User: The target is a phage tail assembly protein from Burkholderiaceae, possibly just one domain of it, and the binder is a 71-residue minibinder.

Target sequence: MTHSNPDTTPSTDPTATNRQADPFQPFCTLELCLPIEVNGEPVQSLTVRRPTVRDNILAVKAGKAQNMVPAEEDLQLFAGLTGLTPPQLMQLDMADFLALQEIYANFLKRPPKS

Starting binder sequence: QSPEEDAQEALEELESLFPRLEEAGADPDVIEDLKEQGADTGGMSAEDRHYHLRFVATLARFELNKVLAAQ

Computed backbone of the complex, before any changes:
């Protein structure tokens, strides 16, 4: 179904960000303005996978269970999409946090057929 | 609290965001799309309406943040 091309060469530098929306891209790479620490190591970029309905429901449930404010609930959602923990994500510069929000919203846009 | 109360809170949160989006100068077509998504709850249980409305409210909050950051 997807037109995905396995021509991912081993150089694997993810600096090539998505320049055009592809409706079936499974991941987006976010280059961080400021690195964060994950398990004692600096991290300069995040891989963000496409959200599912399950991701949204789990974040809402966690937020309700712990009476989270909206930003904390968003961290639950993004934790599921990035594979990090909410405390690790709390280190994000606000510009990087806003970029995650935009990436999330962009995944949900249906590309024009034409 | 009950699923009906949760759904009502989510609806109120979403509805509070529309005037903020308008004041910030968000694209009227995006605002209208969010309103249509929020109104599209026919046949949902209260629990499903709660999750749906929280989802639409999240989209609205992210759009507002995007518009405000662009200023």
């Amino acid at each position: 179904m997807t037109h995905s091309n396995p021509d991912t060469t081993p150089s694997t530098d993810p600096t090539a960000t998505n320049r055009q929306a592809d409706p079936f891209q499974p991941f987006c790479t976010l280059e961080l303005c400021l690195p964060i620490e994950v398990n004692g190591e600096p991290v300069q970029s995040l891989t963000v996978r496409r959200p599912t309905v399950r991701d949204n429901i789990l974040a809402v449930k966690a937020g309700k269970a712990q009476n989270m404010v909206p930003a904390e609930e968003d961290l639950q959602l993004f934790a599921g999409l990035t594979g990090l923990t909410p405390p690790q994500l709390m280190q994000l510069d606000m510009a990087d946090f806003l970029a995650l929000q935009e990436i999330y919203a962009n995944f949900l846009k249906r590309p024009p057929k034409s | 609290q009950s699923p009906e109360e949760d759904a009502q809170e989510a609806l109120e949160e979403l509805e509070s965001l529309f005037p903020r989006l308008e004041e910030a100068g968000a694209d009227p077509d995006v605002i209208e799309d969010l309103k249509e998504q929020g109104a599209d709850t026919g046949g949902m249980s209260a629990e499903d309406r709660h999750y749906h409305l929280r989802f639409v409210a999240t989209l609205a909050r992210f759009e507002l943040n995007k518009v405000l950051a662009a200023q």

What is the site like?

Expert: It is a helical surface mixing hydrophobic residues, such as Val60, Phe78, Tyr104 and Leu108, with charged ones, including Lys64, Glu73, Asp74 and Glu102. The binder meets it mainly through its third helix. All structures and binding outcomes here are computed predictions, and none has been measured.

User: The first step changes the binder's arginine 54 to glutamate. What happens?

Expert: This is predicted to be harmful. Arg54 rests against the target's Val60 and forms a salt bridge with its Glu73. Glutamate keeps the Val60 contact but brings a negative charge close to Glu73, probably turning attraction into repulsion.

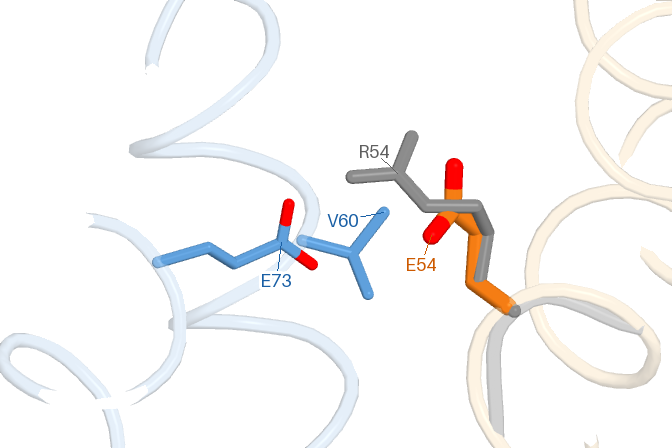
Arginine 54 to glutamate beside the target's Val60 and Glu73, with the old side chain gray, the new one orange and target residues blue. These views use one predicted model apiece and draw its polar contacts as dashes; only those that persist from model to model count as bonds in the text.

User: What about arginine 54 to lysine?

Expert: Lysine is predicted to be beneficial, and this design becomes the running best. It preserves the contact with the target's Val60 and the salt bridge to Glu73. Together with the glutamate result, that suggests the position wants a positive charge, though the contacts don't show why lysine outdoes arginine.

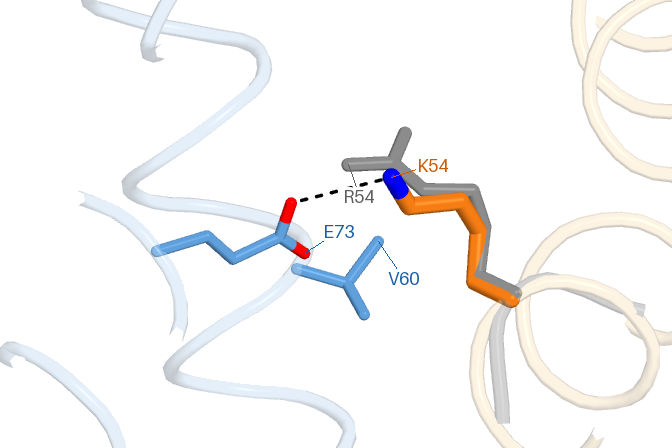
Arginine 54 to lysine, with the target's Val60 and Glu73.

User: And the same change further along the helix, arginine 61 to lysine?

Expert: That is predicted to be severely damaging, so Arg61 stays. The arginine lies against the target's Pro70 and pairs with its Asp74. With lysine, the binder has no reliable placement, so its new contacts are unknown. Charge alone seems insufficient here; arginine's longer reach and broad guanidinium tip may matter.

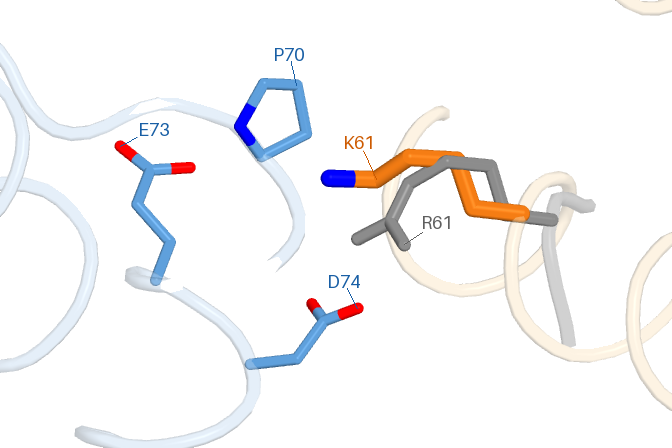
Arginine 61 to lysine, with the target's Pro70, Glu73 and Asp74.

User: How does the binder's tyrosine 51 to arginine fare?

Expert: It is predicted to be strongly deleterious and is dropped. Tyr51 covers the target's Ile57, Val60 and Lys61, whereas the arginine variant yields no trustworthy arrangement of the complex. Plausibly, a flat ring suits this largely nonpolar patch better than a flexible, positive side chain next to a target lysine.

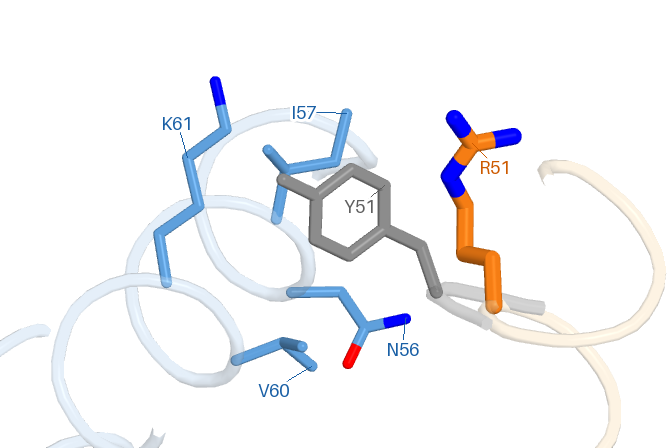
Tyrosine 51 to arginine, with the target's Asn56, Ile57, Val60 and Lys61.

User: In the binder's first helix, what does glutamate 13 to tyrosine do?

Expert: The change is predicted to be neutral, leaving the running best as it is. Glu13 has no consistent contact with the target, and tyrosine only grazes the target's Pro70, apparently too lightly to matter.

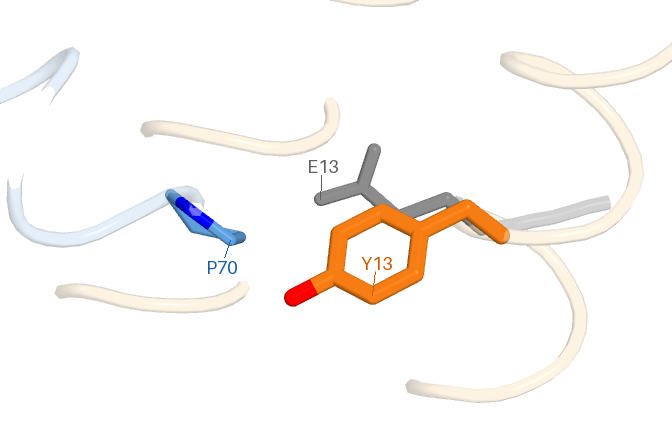
Glutamate 13 to tyrosine, with the target's Pro70.

User: Back in the third helix, what about threonine 58 to arginine?

Expert: This step is predicted to be highly advantageous and gives the new running best, carrying Lys54 and Arg58. Threonine only skims the target's Asp74 and Tyr104. Arginine forms salt bridges with Glu73 and Asp74, hydrogen bonds to Asn56 and Tyr104, and lies along Leu77 and Tyr104. It seems to fill an underused space, with a long stem for the nonpolar surface and a charged tip for the acids.

Elsewhere, the binder's Tyr51 gains a backbone hydrogen bond with the target's Asn56, and the binder's Lys66 gains a salt bridge to the target's Glu102.

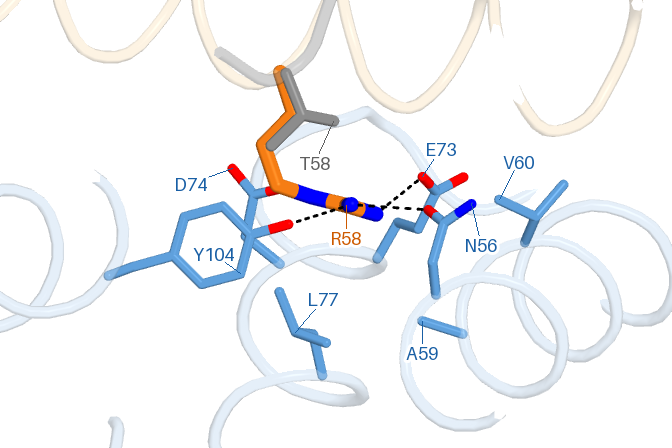
Threonine 58 to arginine, with target residues including Asn56, Glu73, Asp74, Leu77 and Tyr104.

User: From there, what follows from arginine 58 to histidine?

Expert: Histidine is predicted to be very harmful, and Arg58 remains. The new side chain touches the target's Glu73 and hydrogen bonds to it and to Asp74, but the salt bridges go, as do the links to Asn56, Leu77 and Tyr104. Being shorter and mostly uncharged, it probably cannot serve the whole pocket.

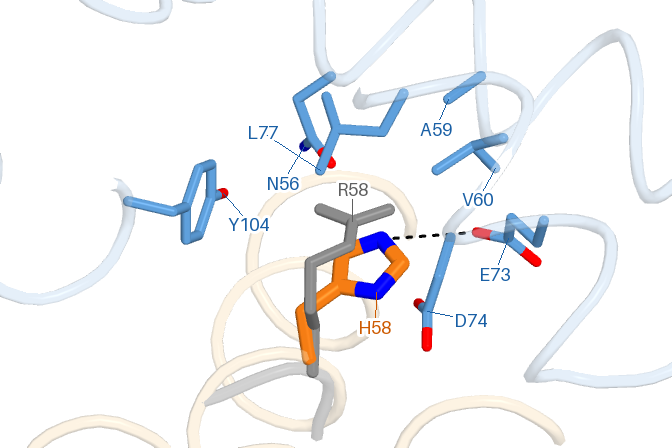
Arginine 58 to histidine, with target residues including Asn56, Glu73, Asp74, Leu77 and Tyr104.

User: What about glutamine 1 to aspartate, at the binder's tip?

Expert: It is predicted to be harmless, with no gain to carry forward. Either residue merely brushes the target's Lys64. An acid could attract that lysine, but no salt bridge appears, perhaps because chain ends tend to be mobile.

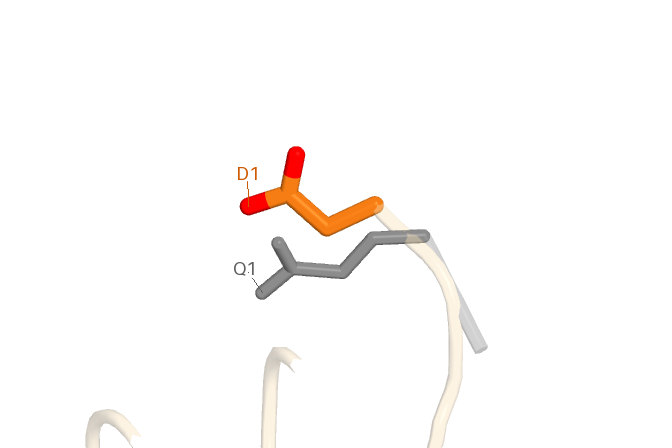
Glutamine 1 to aspartate, with no target residue near enough to be drawn.

User: How does the binder take phenylalanine 62 to tyrosine?

Expert: Tyrosine is predicted to be tolerated but no better, so Phe62 is kept. Both rings nestle against the target's Asp74, Phe78, Gln101 and Tyr104. The added hydroxyl hydrogen bonds to Asp74, while the binder's Lys66 loses its salt bridge to the target's Glu102. These shifts may offset each other, or both may be minor beside the ring's packing.

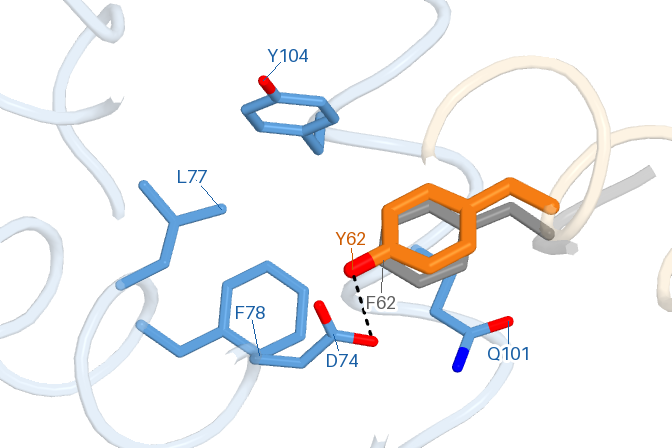
Phenylalanine 62 to tyrosine, with the target's Asp74, Leu77, Phe78, Gln101 and Tyr104.

User: What happens with the binder's arginine 61 to leucine?

Expert: This one is predicted to be deleterious and is not kept. Leucine cannot form the salt bridge with the target's Asp74 and hardly reaches Pro70. The binder's Lys66 also loses its contact and salt bridge with the target's Glu102. Since lysine fares poorly too, the position likely depends on arginine's shape as well as its charge.

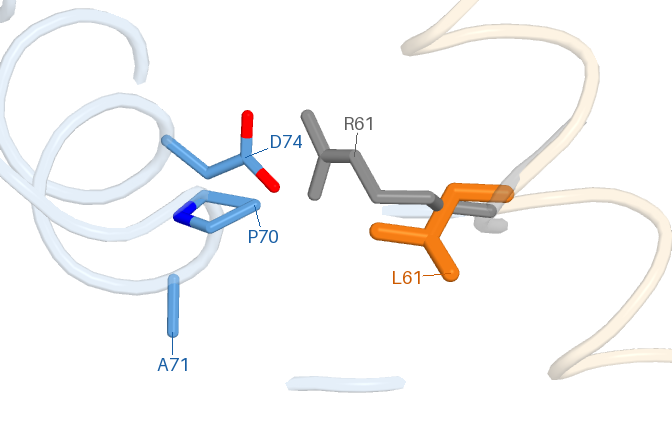
Arginine 61 to leucine, with the target's Pro70, Ala71 and Asp74.

User: And aspartate 6 to tryptophan, in the binder's first helix?

Expert: The swap is predicted to be neutral, and Asp6 stays. Aspartate both touches the target's Lys64 and forms a salt bridge with it, while tryptophan simply leans against it. Either the ring compensates for the lost charge pair or that pair contributes little.

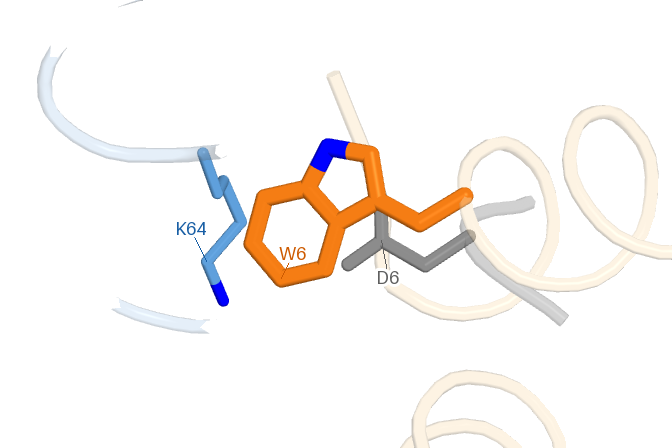
Aspartate 6 to tryptophan, with the target's Lys64.

User: Near the binder's other end, what does alanine 69 to leucine do?

Expert: Leucine there is predicted to be harmless, without displacing the running best. It turns alanine's faint touch on the target's Leu98 into real packing, while the salt bridge from the binder's Lys66 to the target's Glu102 disappears. Extra hydrophobic contact at this edge appears to bring no net gain.

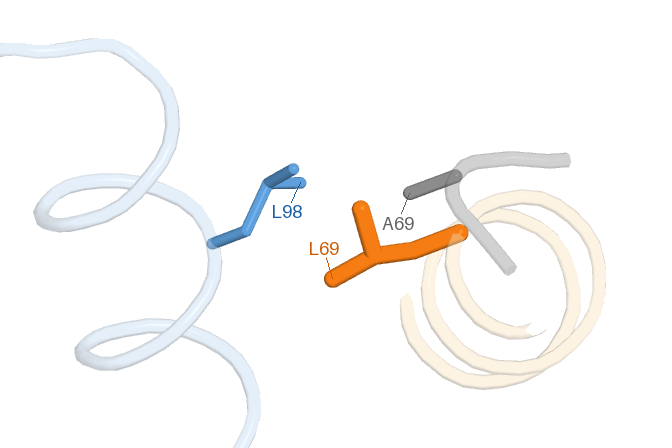
Alanine 69 to leucine, with the target's Leu98.

User: What about the binder's arginine 58 to valine?

Expert: Valine is predicted to be severely damaging and is discarded. Like the original threonine, it is short and branched, and only skims the target's Asp74 and Tyr104. Arginine's salt bridges, hydrogen bonds and packing vanish. The binder's Tyr51 also loses its backbone hydrogen bond with the target's Asn56, and its Leu59 comes away from the target's Tyr104, suggesting that Arg58 helps seat the surrounding helix.

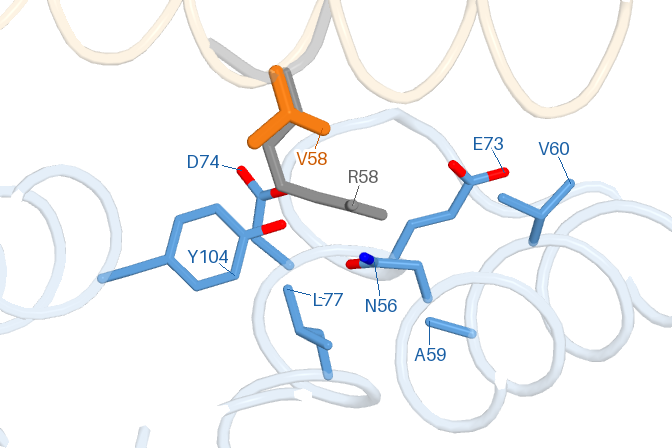
Arginine 58 to valine, with target residues including Asn56, Glu73, Asp74, Leu77 and Tyr104.

User: And arginine 58 to tyrosine?

Expert: That is predicted to be very harmful as well, so Arg58 holds. Its network with the target's Asn56, Glu73, Asp74, Leu77 and Tyr104 gives way to a complex too uncertain for contacts to be read. Across threonine, histidine, valine and tyrosine, the likely lesson is that neither bulk nor hydrogen bonding replaces a long, flexible, positive side chain.

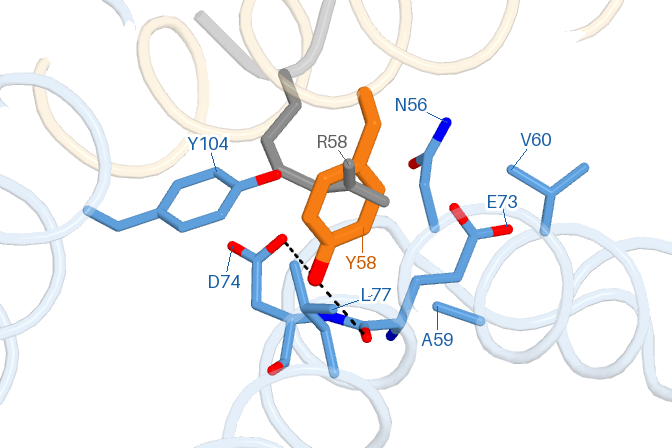
Arginine 58 to tyrosine, with target residues including Asn56, Glu73, Asp74, Leu77 and Tyr104.

User: What comes of the binder's phenylalanine 55 to methionine?

Expert: The change is predicted to be helpful, and Met55 joins Lys54 and Arg58 in the running best. Both side chains sit against the target's Leu108. With methionine, the binder's Leu59 gains contact with the target's Ala105, while its Asp6 stops pressing against the target's Lys64 but keeps the salt bridge. A slimmer, more flexible side chain may let the helix settle more snugly.

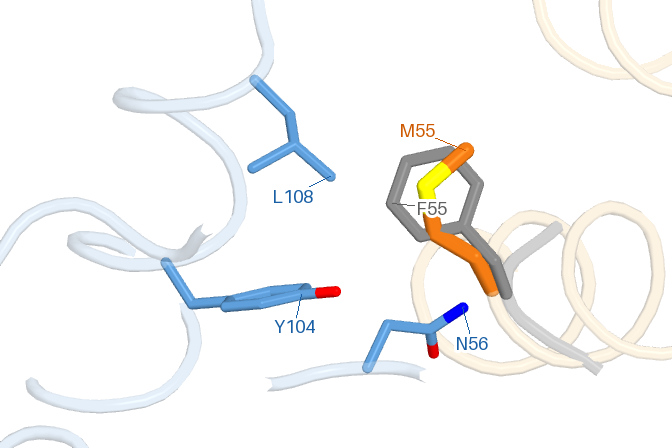
Phenylalanine 55 to methionine, with the target's Asn56, Tyr104 and Leu108.

User: How about histidine 50 to leucine on that design?

Expert: It is predicted to be tolerated, with no advantage, and His50 remains. Leucine makes firm contact with the target's Val60, which histidine only brushes. The binder's Tyr51 and Lys54 already cover that valine, which may be why more contact adds little.

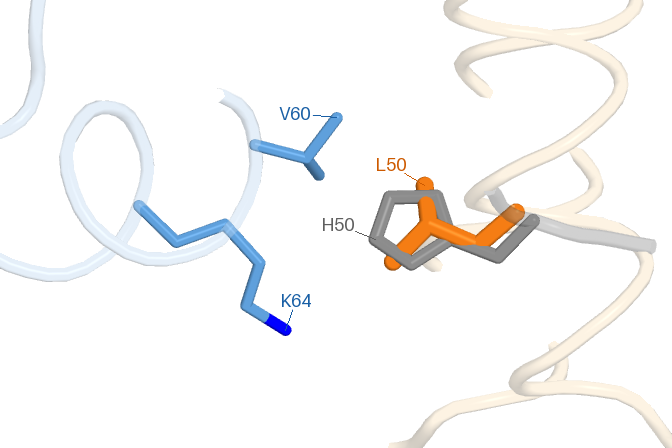
Histidine 50 to leucine, with the target's Val60 and Lys64.

User: In the binder's second helix, what does aspartate 33 to serine do?

Expert: This is predicted to be neutral and is not carried forward. Neither residue makes lasting contact with the target, so there is probably little at the interface to gain or lose.

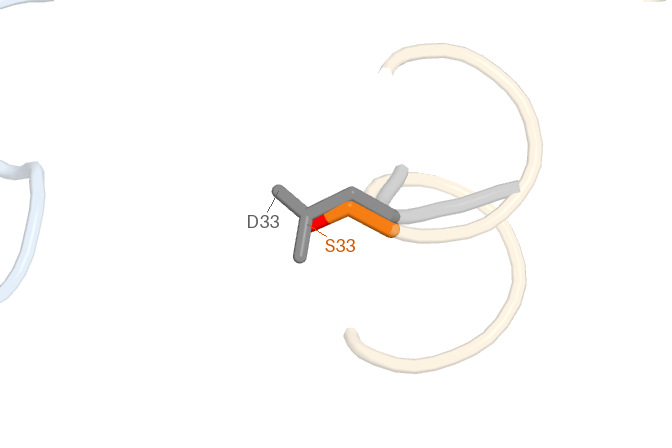
Aspartate 33 to serine, with no target residue near enough to be drawn.

User: And the binder's lysine 66 to arginine?

Expert: Arginine is predicted to be harmless but no improvement, so Lys66 stays. It still lies against the target's Glu102, without lysine's salt bridge. That bridge also disappears in the neutral steps at positions 62 and 69, suggesting it is dispensable.

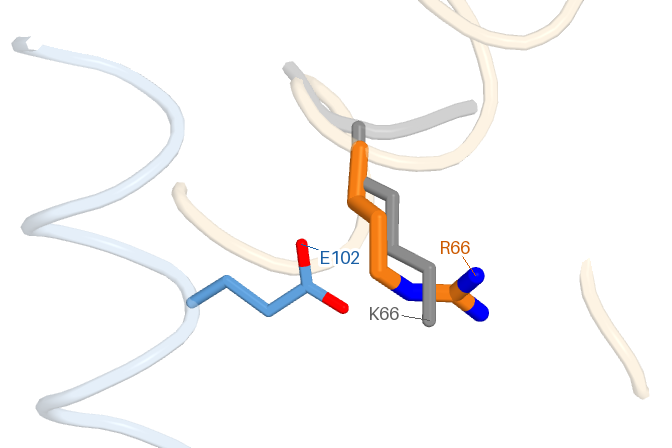
Lysine 66 to arginine, with the target's Glu102.

User: Which design is best overall?

Expert: The one combining arginine 54 to lysine, threonine 58 to arginine and phenylalanine 55 to methionine. It is predicted to bind far better than the starting design, and its interface is modelled with confidence.

Final binder sequence: QSPEEDAQEALEELESLFPRLEEAGADPDVIEDLKEQGADTGGMSAEDRHYHLKMVARLARFELNKVLAAQ

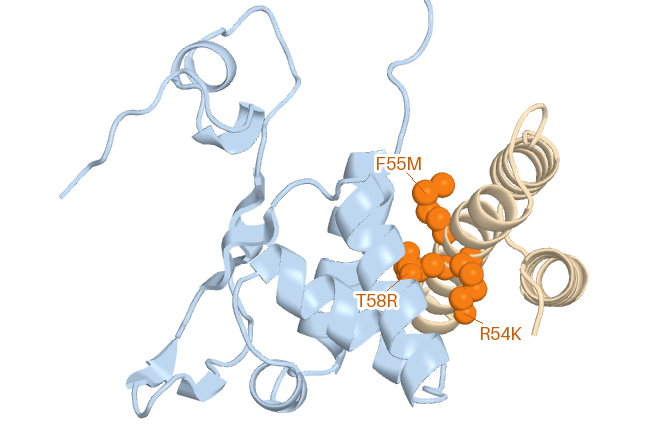
The whole final complex, with the target pale blue, the binder pale orange and side chains that differ from the start as orange spheres.

User: So what does this target want from a binder?

Expert: The predictions favor a helix that presents positive side chains to the target's Glu73 and Asp74. The binder's Arg58 is central, reaching both acids along with Asn56, Leu77 and Tyr104. Beside it, binder position 61 favors arginine, facing the target's Asp74 and Pro70, and position 54 favors lysine, facing Glu73 and Val60.

Around those charges, the predictions favor hydrophobic cover: the binder's Tyr51 over the target's Ile57, Val60 and Lys61, a flexible methionine at binder position 55 against the target's Leu108, and phenylalanine or tyrosine at binder position 62 against the target's Phe78 and Tyr104. The binder's Leu59 adds packing, though no step tests it.

They argue against an acid at binder position 54, short or aromatic residues at 58, lysine or leucine at 61, and arginine at 51. Lysine and arginine should not be assumed interchangeable. The changes tried at binder positions 1, 6, 13, 33, 50, 66 and 69 make little predicted difference, so the predictions favor matching charge and shape at the center over adding contacts around the rim.